# Nanobody edits against a TetR/AcrR family regulator

The target was a TetR/AcrR family transcriptional regulator C-terminal ligand-binding domain-containing protein from Microbispora fusca.

Target sequence: MQAPELTFAVPDTGSLRGDLVELAKQIHRLLSDPANRRVITTVVSALPDRPATAEAAGRFFADRLGREQVVFDRAHARGELADAADSEMILDLLGGNLWFRTLVRAKSADDTYLERLVDTVLTGVAR

Starting nanobody, numbered sequentially along the chain: QVQLQESGGGLVQPGGSLRLSCAASGTITFDFMAGWYRQAPGKERELVASIILEDSTFYAESVEGRFTISRDNVKNTLYLQMNSLKPEDTAMYYCRDVETDSWGQGTQVTVSS

Predicted starting complex, target first:
């Protein structure tokens, strides 16, 4: 039985890295679909002038962030997180990078790039 | 499994009106970003109207003032009211839900002079 075709399905690959790669792929598919780009760019550009839309976006993404928390809970249970990780920061880094790369830089994000992005986020570069 | 089903297309004279409907099933709710797209022969599929989040609507410049997108959360149905139709509106019209990456199979709208 094939998994449902959901853009925002919560992944369960058995590892934090695998789950975040799947989340990054979901975000990339959303942003790279030509059918979505006109809508996405129109919405993003309108948010400063549409406070009700901005408030609705905040509620929507807070709800979706809550659903994704299980990814981090499972990773903690598996010992993959050293301390309480900032799940919101991690997800914002994935989403923000892919928005910038795809919509601003107009560059593709193939699977190799997505894996490098996730690895960069998880291991950090400080030192 | 069919998750989005369009209806309401047909043949209409210029100046006429049609109301397209898109019935959703399964997990589709139209809560994030939903919309109507159209594709005329030989052309790329283009956005016609979208409804996002709680009730923000956006329209292609070519249909603004003539078309209205709306959503019925009880019936789980997306609508496109098309008024003052022009021959240039002739196309296959598709319903889309972004959250589930779902498309309908399309309904033909033909505006003949």
């Amino acid at each position: 039985m094939q998994a449902p075709e959901l853009t925002f399905a919560v992944p369960d690959t058995g590892s934090l890295r695998g789950d975040l790669v799947e989340l990054a792929k979901q975000i990339h598919r959303l942003l790279s679909d030509p059918a979505n780009r006109r809508v996405i760019t129109t919405v993003v550009s309108a948010l400063p002038d549409r406070p009700a839309t901005a408030e609705a976006a905040g509620r929507f993404f807070a709800d979706r962030l809550g659903r994704e928390q299980v990814v981090f809970d499972r990773a903690h249970a598996r010992g993959e997180l050293a301390d309480a990780a900032d799940s919101e920061m991690i997800l914002d880094l994935l989403g923000g990078n892919l928005w910038f790369r795809t919509l601003v830089r107009a560059k593709s994000a193939d699977d190799t790039y997505l894996e490098r992005l996730v690895d960069t986020v998880l291991t950090g570069v400080a030192r | 499994q069919v998750q989005l089903q369009e209806s309401g297309g047909g043949l209409v004279q210029p100046g006429g009106s049609l109301r397209l409907s898109c019935a959703a099933s399964g997990t589709i709710t139209f809560d994030f970003m939903a919309g109507w797209y159209r594709q005329a022969p030989g052309k790329e599929r283009e956005l016609v109207a979208s409804i996002i989040l709680e009730d923000s609507t956006f329209y292609a410049e070519s249909v603004e003032g003539r078309f209205t997108i709306s959503r019925d959360n009880v019936k789980n149905t997306l609508y496109l009211q098309m008024n003052s139709l022009k021959p240039e509106d002739t196309a296959m019209y598709y319903c889309r839900d972004v959250e589930t990456d779902s498309w309908g199979q399309g309904t033909q709208v033909t505006v003949s002079s």

All structures and binding outcomes here were computed, not measured.

## L53N

With the starting design as the reference, L53N in CDR2 made the nanobody far less likely to bind, by the model. Leucine had rested against the target's helical A56, A57 and F60, and the variant had no reliable pose. Asparagine, shorter and polar, probably suited that nonpolar patch poorly.

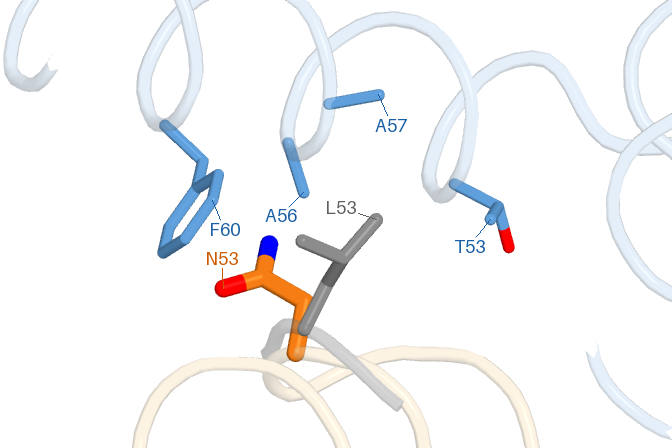
L53N overlaid on the reference pose near target T53, A56, A57 and F60, with the old side chain gray, the new one orange and target residues blue. The close-ups each come from a single predicted structure, whose polar contacts are dashed; a bond that most other predictions lack is treated as absent in the text.

## T57R

The predicted effect of T57R in CDR2 was negative. The backbone of binder T57 had hydrogen-bonded to R50 in a target loop, and the variant could not be placed confidently. Arginine could in principle keep that bond, but may have brought an unwelcome positive charge near R50.

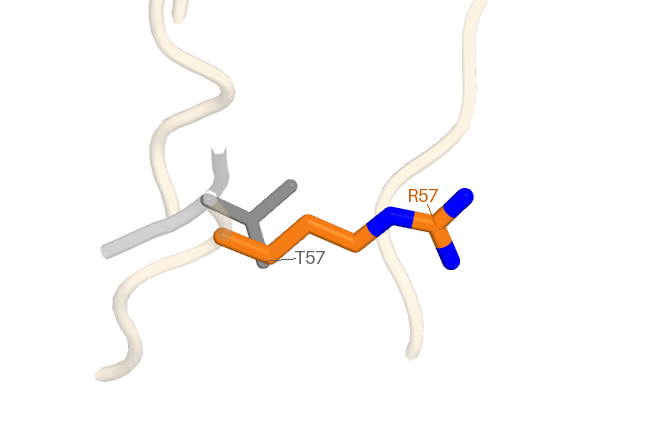
T57R, with no target residue close enough to be drawn.

## L53Q and F58D

Together, the CDR2 edits L53Q and F58D were expected to give a much weaker binder. Binder L53 had covered target A56, A57 and F60, while F58 had lain against target T42, V43, A46 and R50. No dependable pose emerged. Both edits made a hydrophobic side chain polar, and their effects could not be separated.

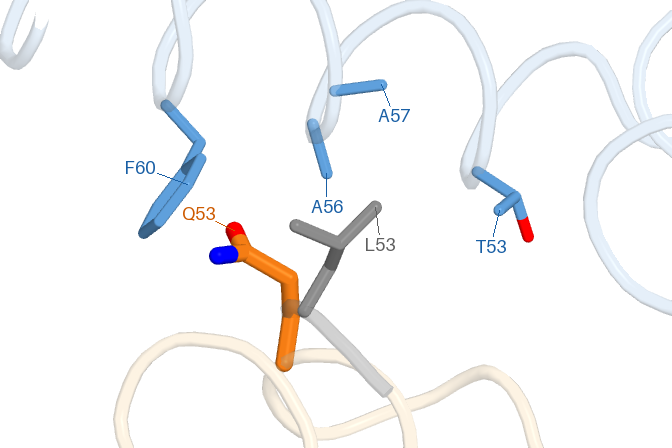
L53Q overlaid on the reference pose, with target T53, A56, A57 and F60.

## R96P

R96P in CDR3 had a strongly negative predicted effect. Arginine had formed a salt bridge with target D33 and a hydrogen bond with target N36. Proline can supply neither and also constrains the backbone, so lost bonds or altered shape could explain why the variant's placement was uncertain.

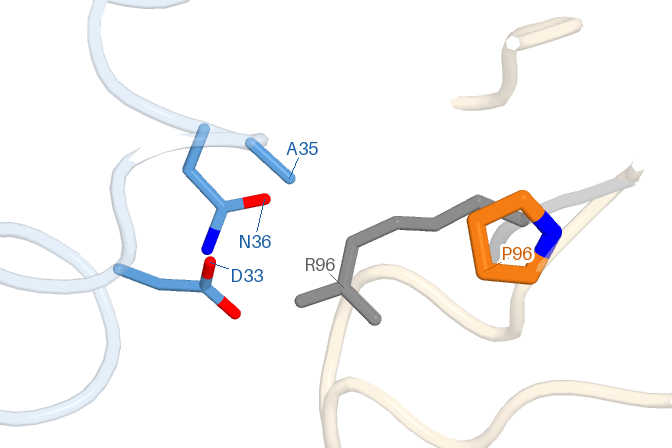
R96P overlaid on the reference pose, with target D33, A35 and N36.

## F32Y

By the model, F32Y in CDR1 left the nanobody much less likely to bind. The phenylalanine had nestled among target F8, L30 and F60, whereas the variant found no convincing pose. Tyrosine adds only a hydroxyl, which suggested that this hydrophobic site had little tolerance for extra size or polarity.

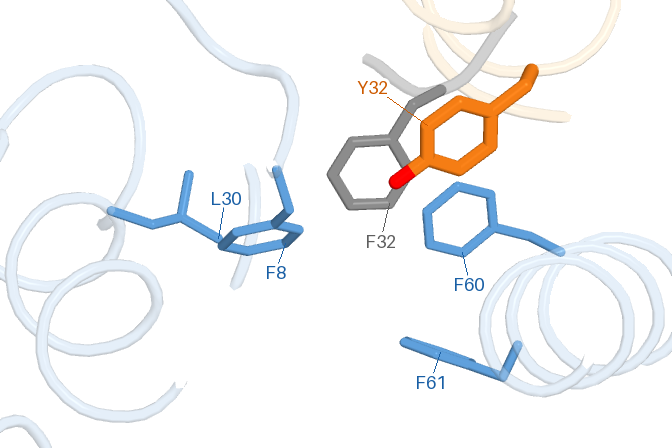
F32Y with target F8, L30, F60 and F61.

## M33A

The CDR1 edit M33A was expected to make a weaker binder. Methionine had reached V39 on a target helix, and with alanine the pose became unreliable. A lone methyl group was probably too short to cover that nonpolar surface.

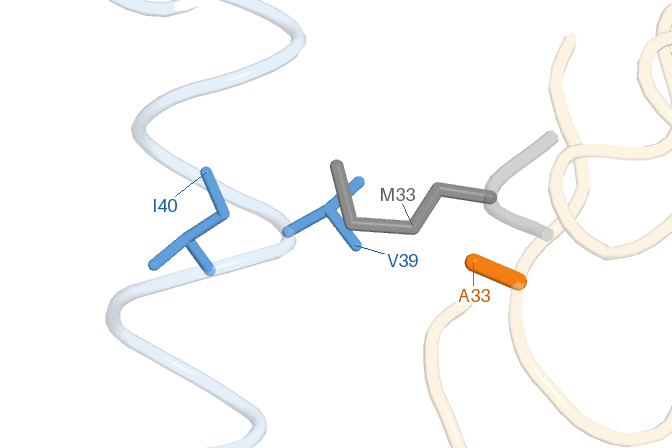
M33A with target V39 and I40.

## E99N

For E99N in CDR3, the predicted effect was large and negative. Glutamate had touched target F60 and formed a salt bridge with target R64, while its backbone hydrogen-bonded to target T7. The variant lacked a trustworthy pose. Asparagine gave up both reach and charge, either of which may have mattered in this arrangement.

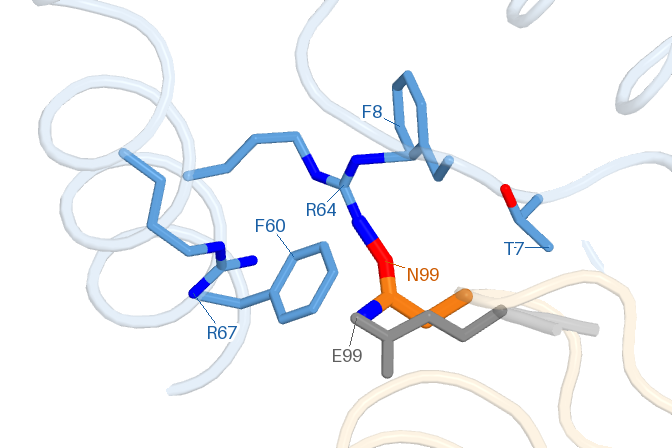
E99N with target T7, F8, F60, R64 and R67.

## E99I

E99I also made binding less likely, by the model, though the drop was smaller than with asparagine. Again no pose was secure. Isoleucine could not replace glutamate's salt bridge with target R64, and its branching close to the backbone may have hindered the pairing with target T7.

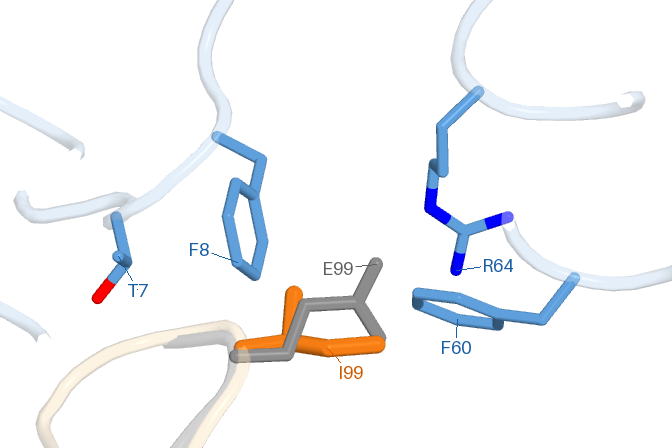
E99I overlaid on the reference pose, with target T7, F8, F60 and R64.

## I52F

With I52F in CDR2, the nanobody was expected to be a stronger binder, and this variant became the reference. Isoleucine and phenylalanine both leaned on target V43. The larger ring may have filled the space beside that helix better, although the unchanged contact partner did not itself explain the gain.

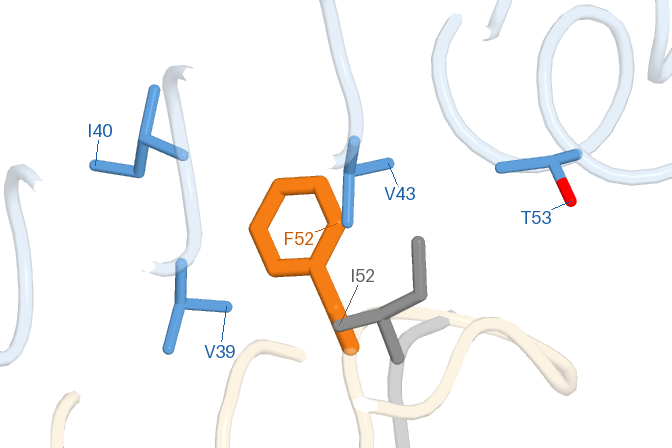
I52F with target V39, I40, V43 and T53.

## F58N

F58N in CDR2 was far less likely to bind than the new reference, by the model. The ring had sat against target T42, and without it the model could not settle on a pose. A small amide probably could not replace that broad nonpolar face.

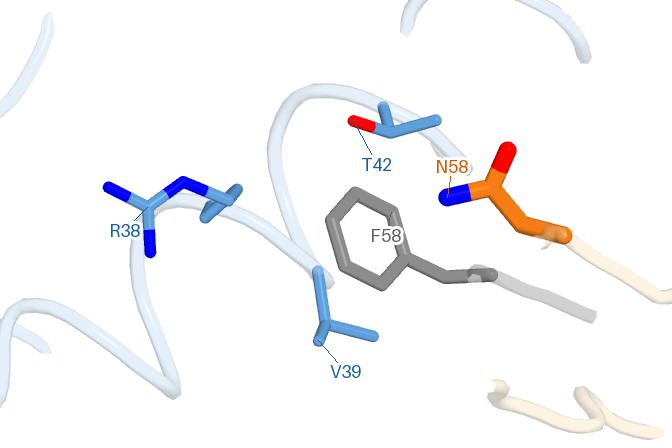
F58N with target R38, V39 and T42.

## D101L

The predicted effect of D101L in CDR3 was positive, and the edit was carried forward. Aspartate had made no lasting target contact in the reference, and in the starting design it had sat near the like-charged target D33. Leucine rested against D33, plausibly replacing repulsion with close contact. Elsewhere, binder M33 reached target V43 and the backbone of binder V98 bonded to target N36, while binder E99 lost its backbone-to-backbone bond with target T7.

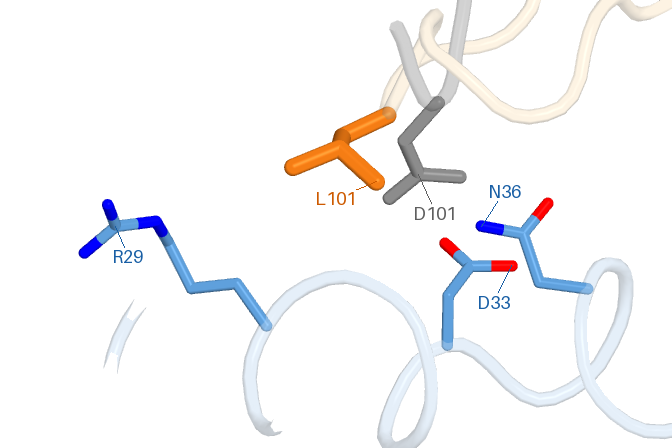
D101L with target R29, D33 and N36, the old binder overlaid on the new pose.

## L53Q

L53Q alone, on the reference carrying I52F and D101L, was expected to be a far weaker binder. Leucine had still covered target A56, A57 and F60, and the glutamine variant had no credible pose. As with asparagine, an amide seemed a poor match for this patch, even on a longer side chain.

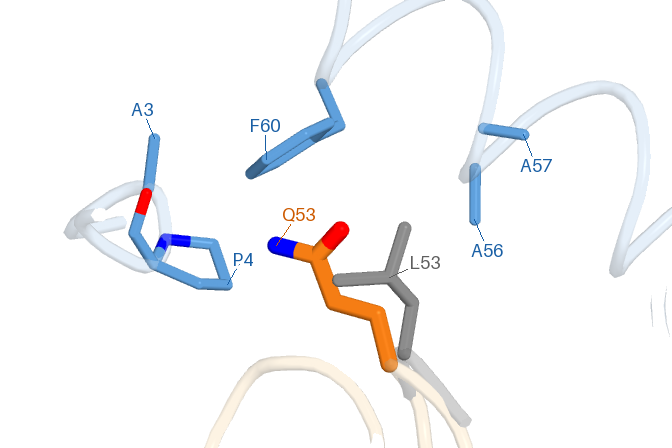
L53Q overlaid on the reference pose, with target A3, P4, A56, A57 and F60.

## F52L and L53I

Combining F52L and L53I in CDR2 had a strongly negative predicted effect. In this reference, binder F52 had spanned target V43, T53 and A57, but leucine kept only V43. Isoleucine at 53 retained target F60 and lost A56 and A57. Framework L47 also lost touch with target R38. Both replacements were hydrophobic, so shape appeared to matter too, though neither edit could be blamed individually.

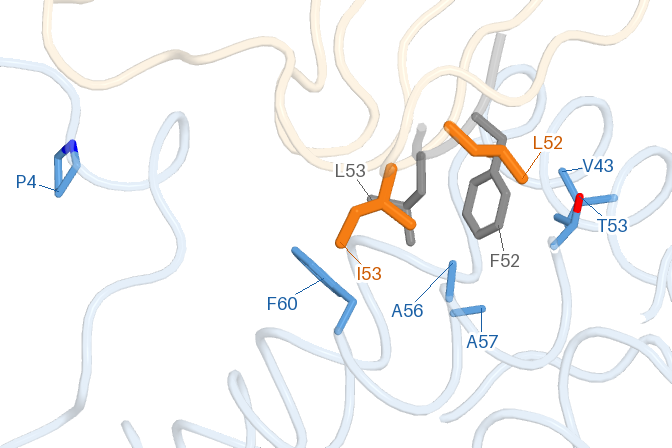
F52L and L53I with target P4, V43, T53, A56, A57 and F60.

## I28F

The predicted effect of I28F in CDR1 was neutral, and the reference was kept. Isoleucine had only grazed target T7, and phenylalanine made no consistent contact, suggesting a peripheral position. A new salt bridge from binder D31 to target R64 and a hydrogen bond from binder S56 to target R50 brought no net predicted gain.

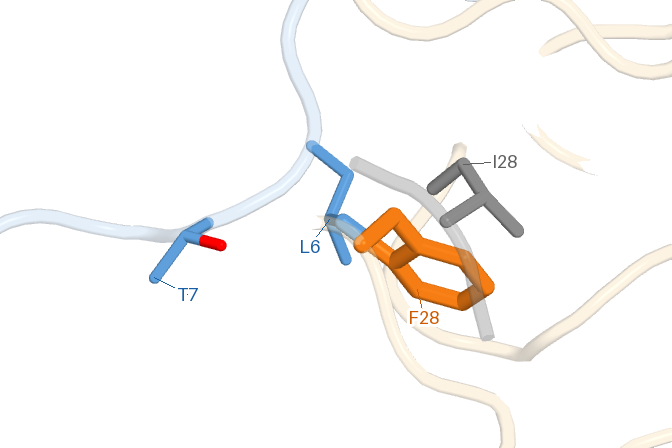
I28F with target L6 and T7.

## F52S

F52S in CDR2 made binding much less likely, by the model. The ring had bridged target V43, T53 and A57, and the serine variant could not be positioned with confidence. A small polar side chain probably left that space unfilled, consistent with the earlier benefit of a larger one.

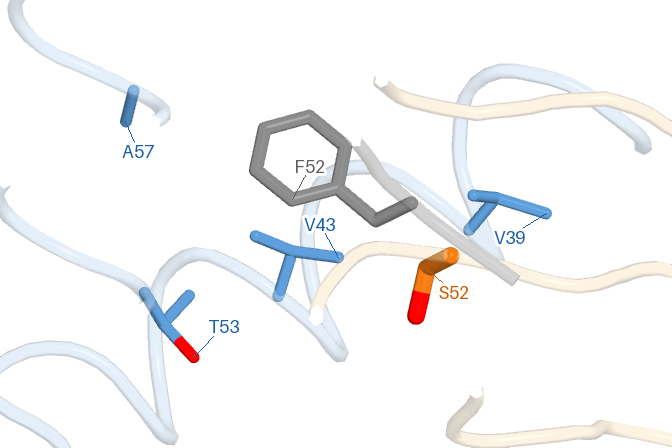
F52S with target V39, V43, T53 and A57.

## E54Q and E99L

The variant with E54Q in CDR2 and E99L in CDR3 was expected to be a stronger binder and became the reference. Binder E54 had touched target A56 and formed a salt bridge with target R59, whereas glutamine held no steady contact. Binder E99 had touched target L6 and hydrogen-bonded to T7. Leucine kept the L6 contact and paired backbone to backbone with L6 instead. Binder V2 also met target E5, and binder V98 met target L30.

Neither edit was tested alone, so the credit stayed shared. Leucine may have fitted the target's N-terminal loop better than asparagine or isoleucine, but those were tried on an earlier reference in which E99 still paired with target R64.

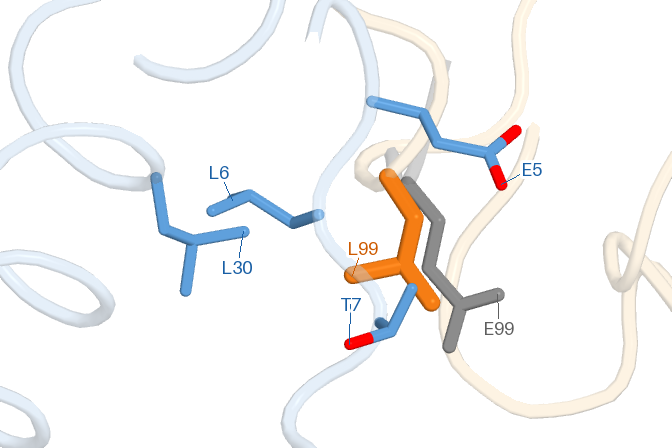
E99L with target E5, L6, T7 and L30.

## F32S and S56R

Pairing F32S in CDR1 with S56R in CDR2 had a large negative predicted effect. Binder F32 had lain against target F60 and F61, and binder S56 had touched and hydrogen-bonded to target T53. The resulting pose was unreliable. Losing the aromatic contact, crowding T53 with arginine, or both could have been responsible.

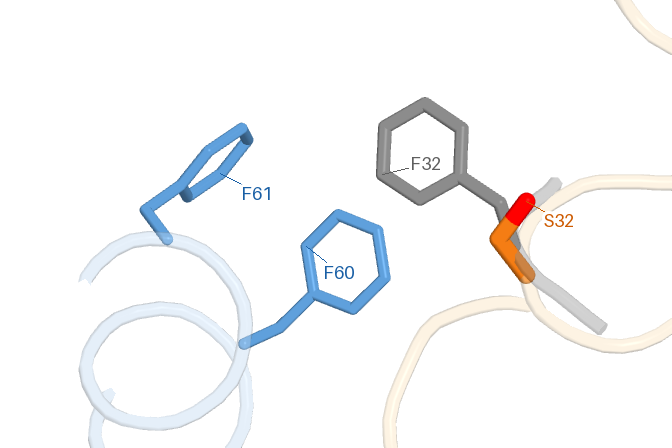
F32S overlaid on the reference pose, with target F60 and F61.

## F32I and F52N

With F32I in CDR1 and F52N in CDR2, the nanobody was expected to be a much weaker binder. The ring at 32 had met target F60 and F61, and the ring at 52 had met target V43, T53 and A57. No believable pose remained. Asparagine may have failed as serine did at 52, but the contribution of F32I was unresolved.

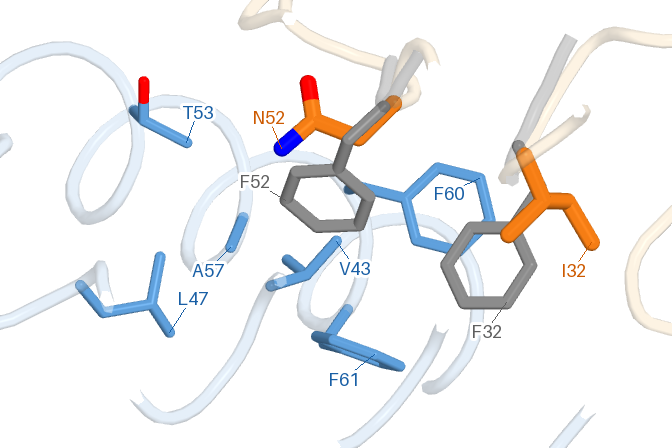
F32I and F52N overlaid on the reference pose, with target V43, L47, T53, A57, F60 and F61.

## The design with I52F, E54Q, E99L and D101L

The best design overall carried I52F, E54Q, E99L and D101L. By the model it was far more likely to bind than the starting nanobody, although confidence in its interface was only moderate.

Final sequence: QVQLQESGGGLVQPGGSLRLSCAASGTITFDFMAGWYRQAPGKERELVASIFLQDSTFYAESVEGRFTISRDNVKNTLYLQMNSLKPEDTAMYYCRDVLTLSWGQGTQVTVSS

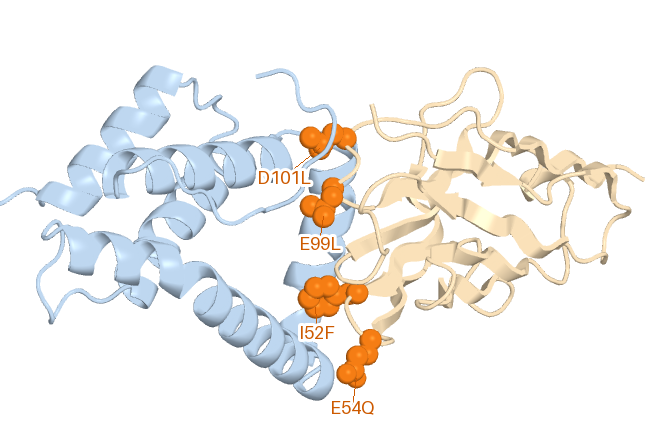
The final complex, with the target pale blue, the binder pale orange and side chains that differ from the start as orange spheres.

## What the predictions favored

The predictions favored well-fitted hydrophobic side chains against the target's helices. On the binder, that meant F32 against target F60 and F61, M33 against V39, I40 and V43, F52 across V43, T53 and A57, L53 on A56, A57 and F60, and F58 along T42, V43, A46 and R50. Framework Y37, L47 and W103 also met the target around A35, R38 and V39, but were never varied.

In CDR3, the predictions favored keeping R96 for its salt bridge with target D33, and leucine over aspartate at 101, beside target L6, R29 and D33. Leucine at 99, against target L6, was supported only together with E54Q. In CDR2, the small polar S56 and T57 supplied hydrogen bonds to target T53 and R50.

The changes to avoid, by the model, were small or polar replacements at the hydrophobic positions, even a hydroxyl on F32, along with proline at 96, arginine at 57 and, on the starting design, asparagine or isoleucine at 99. Hydrophobicity alone appeared insufficient: the predictions preferred the specific shapes of F52 and L53 to a leucine and isoleucine pair.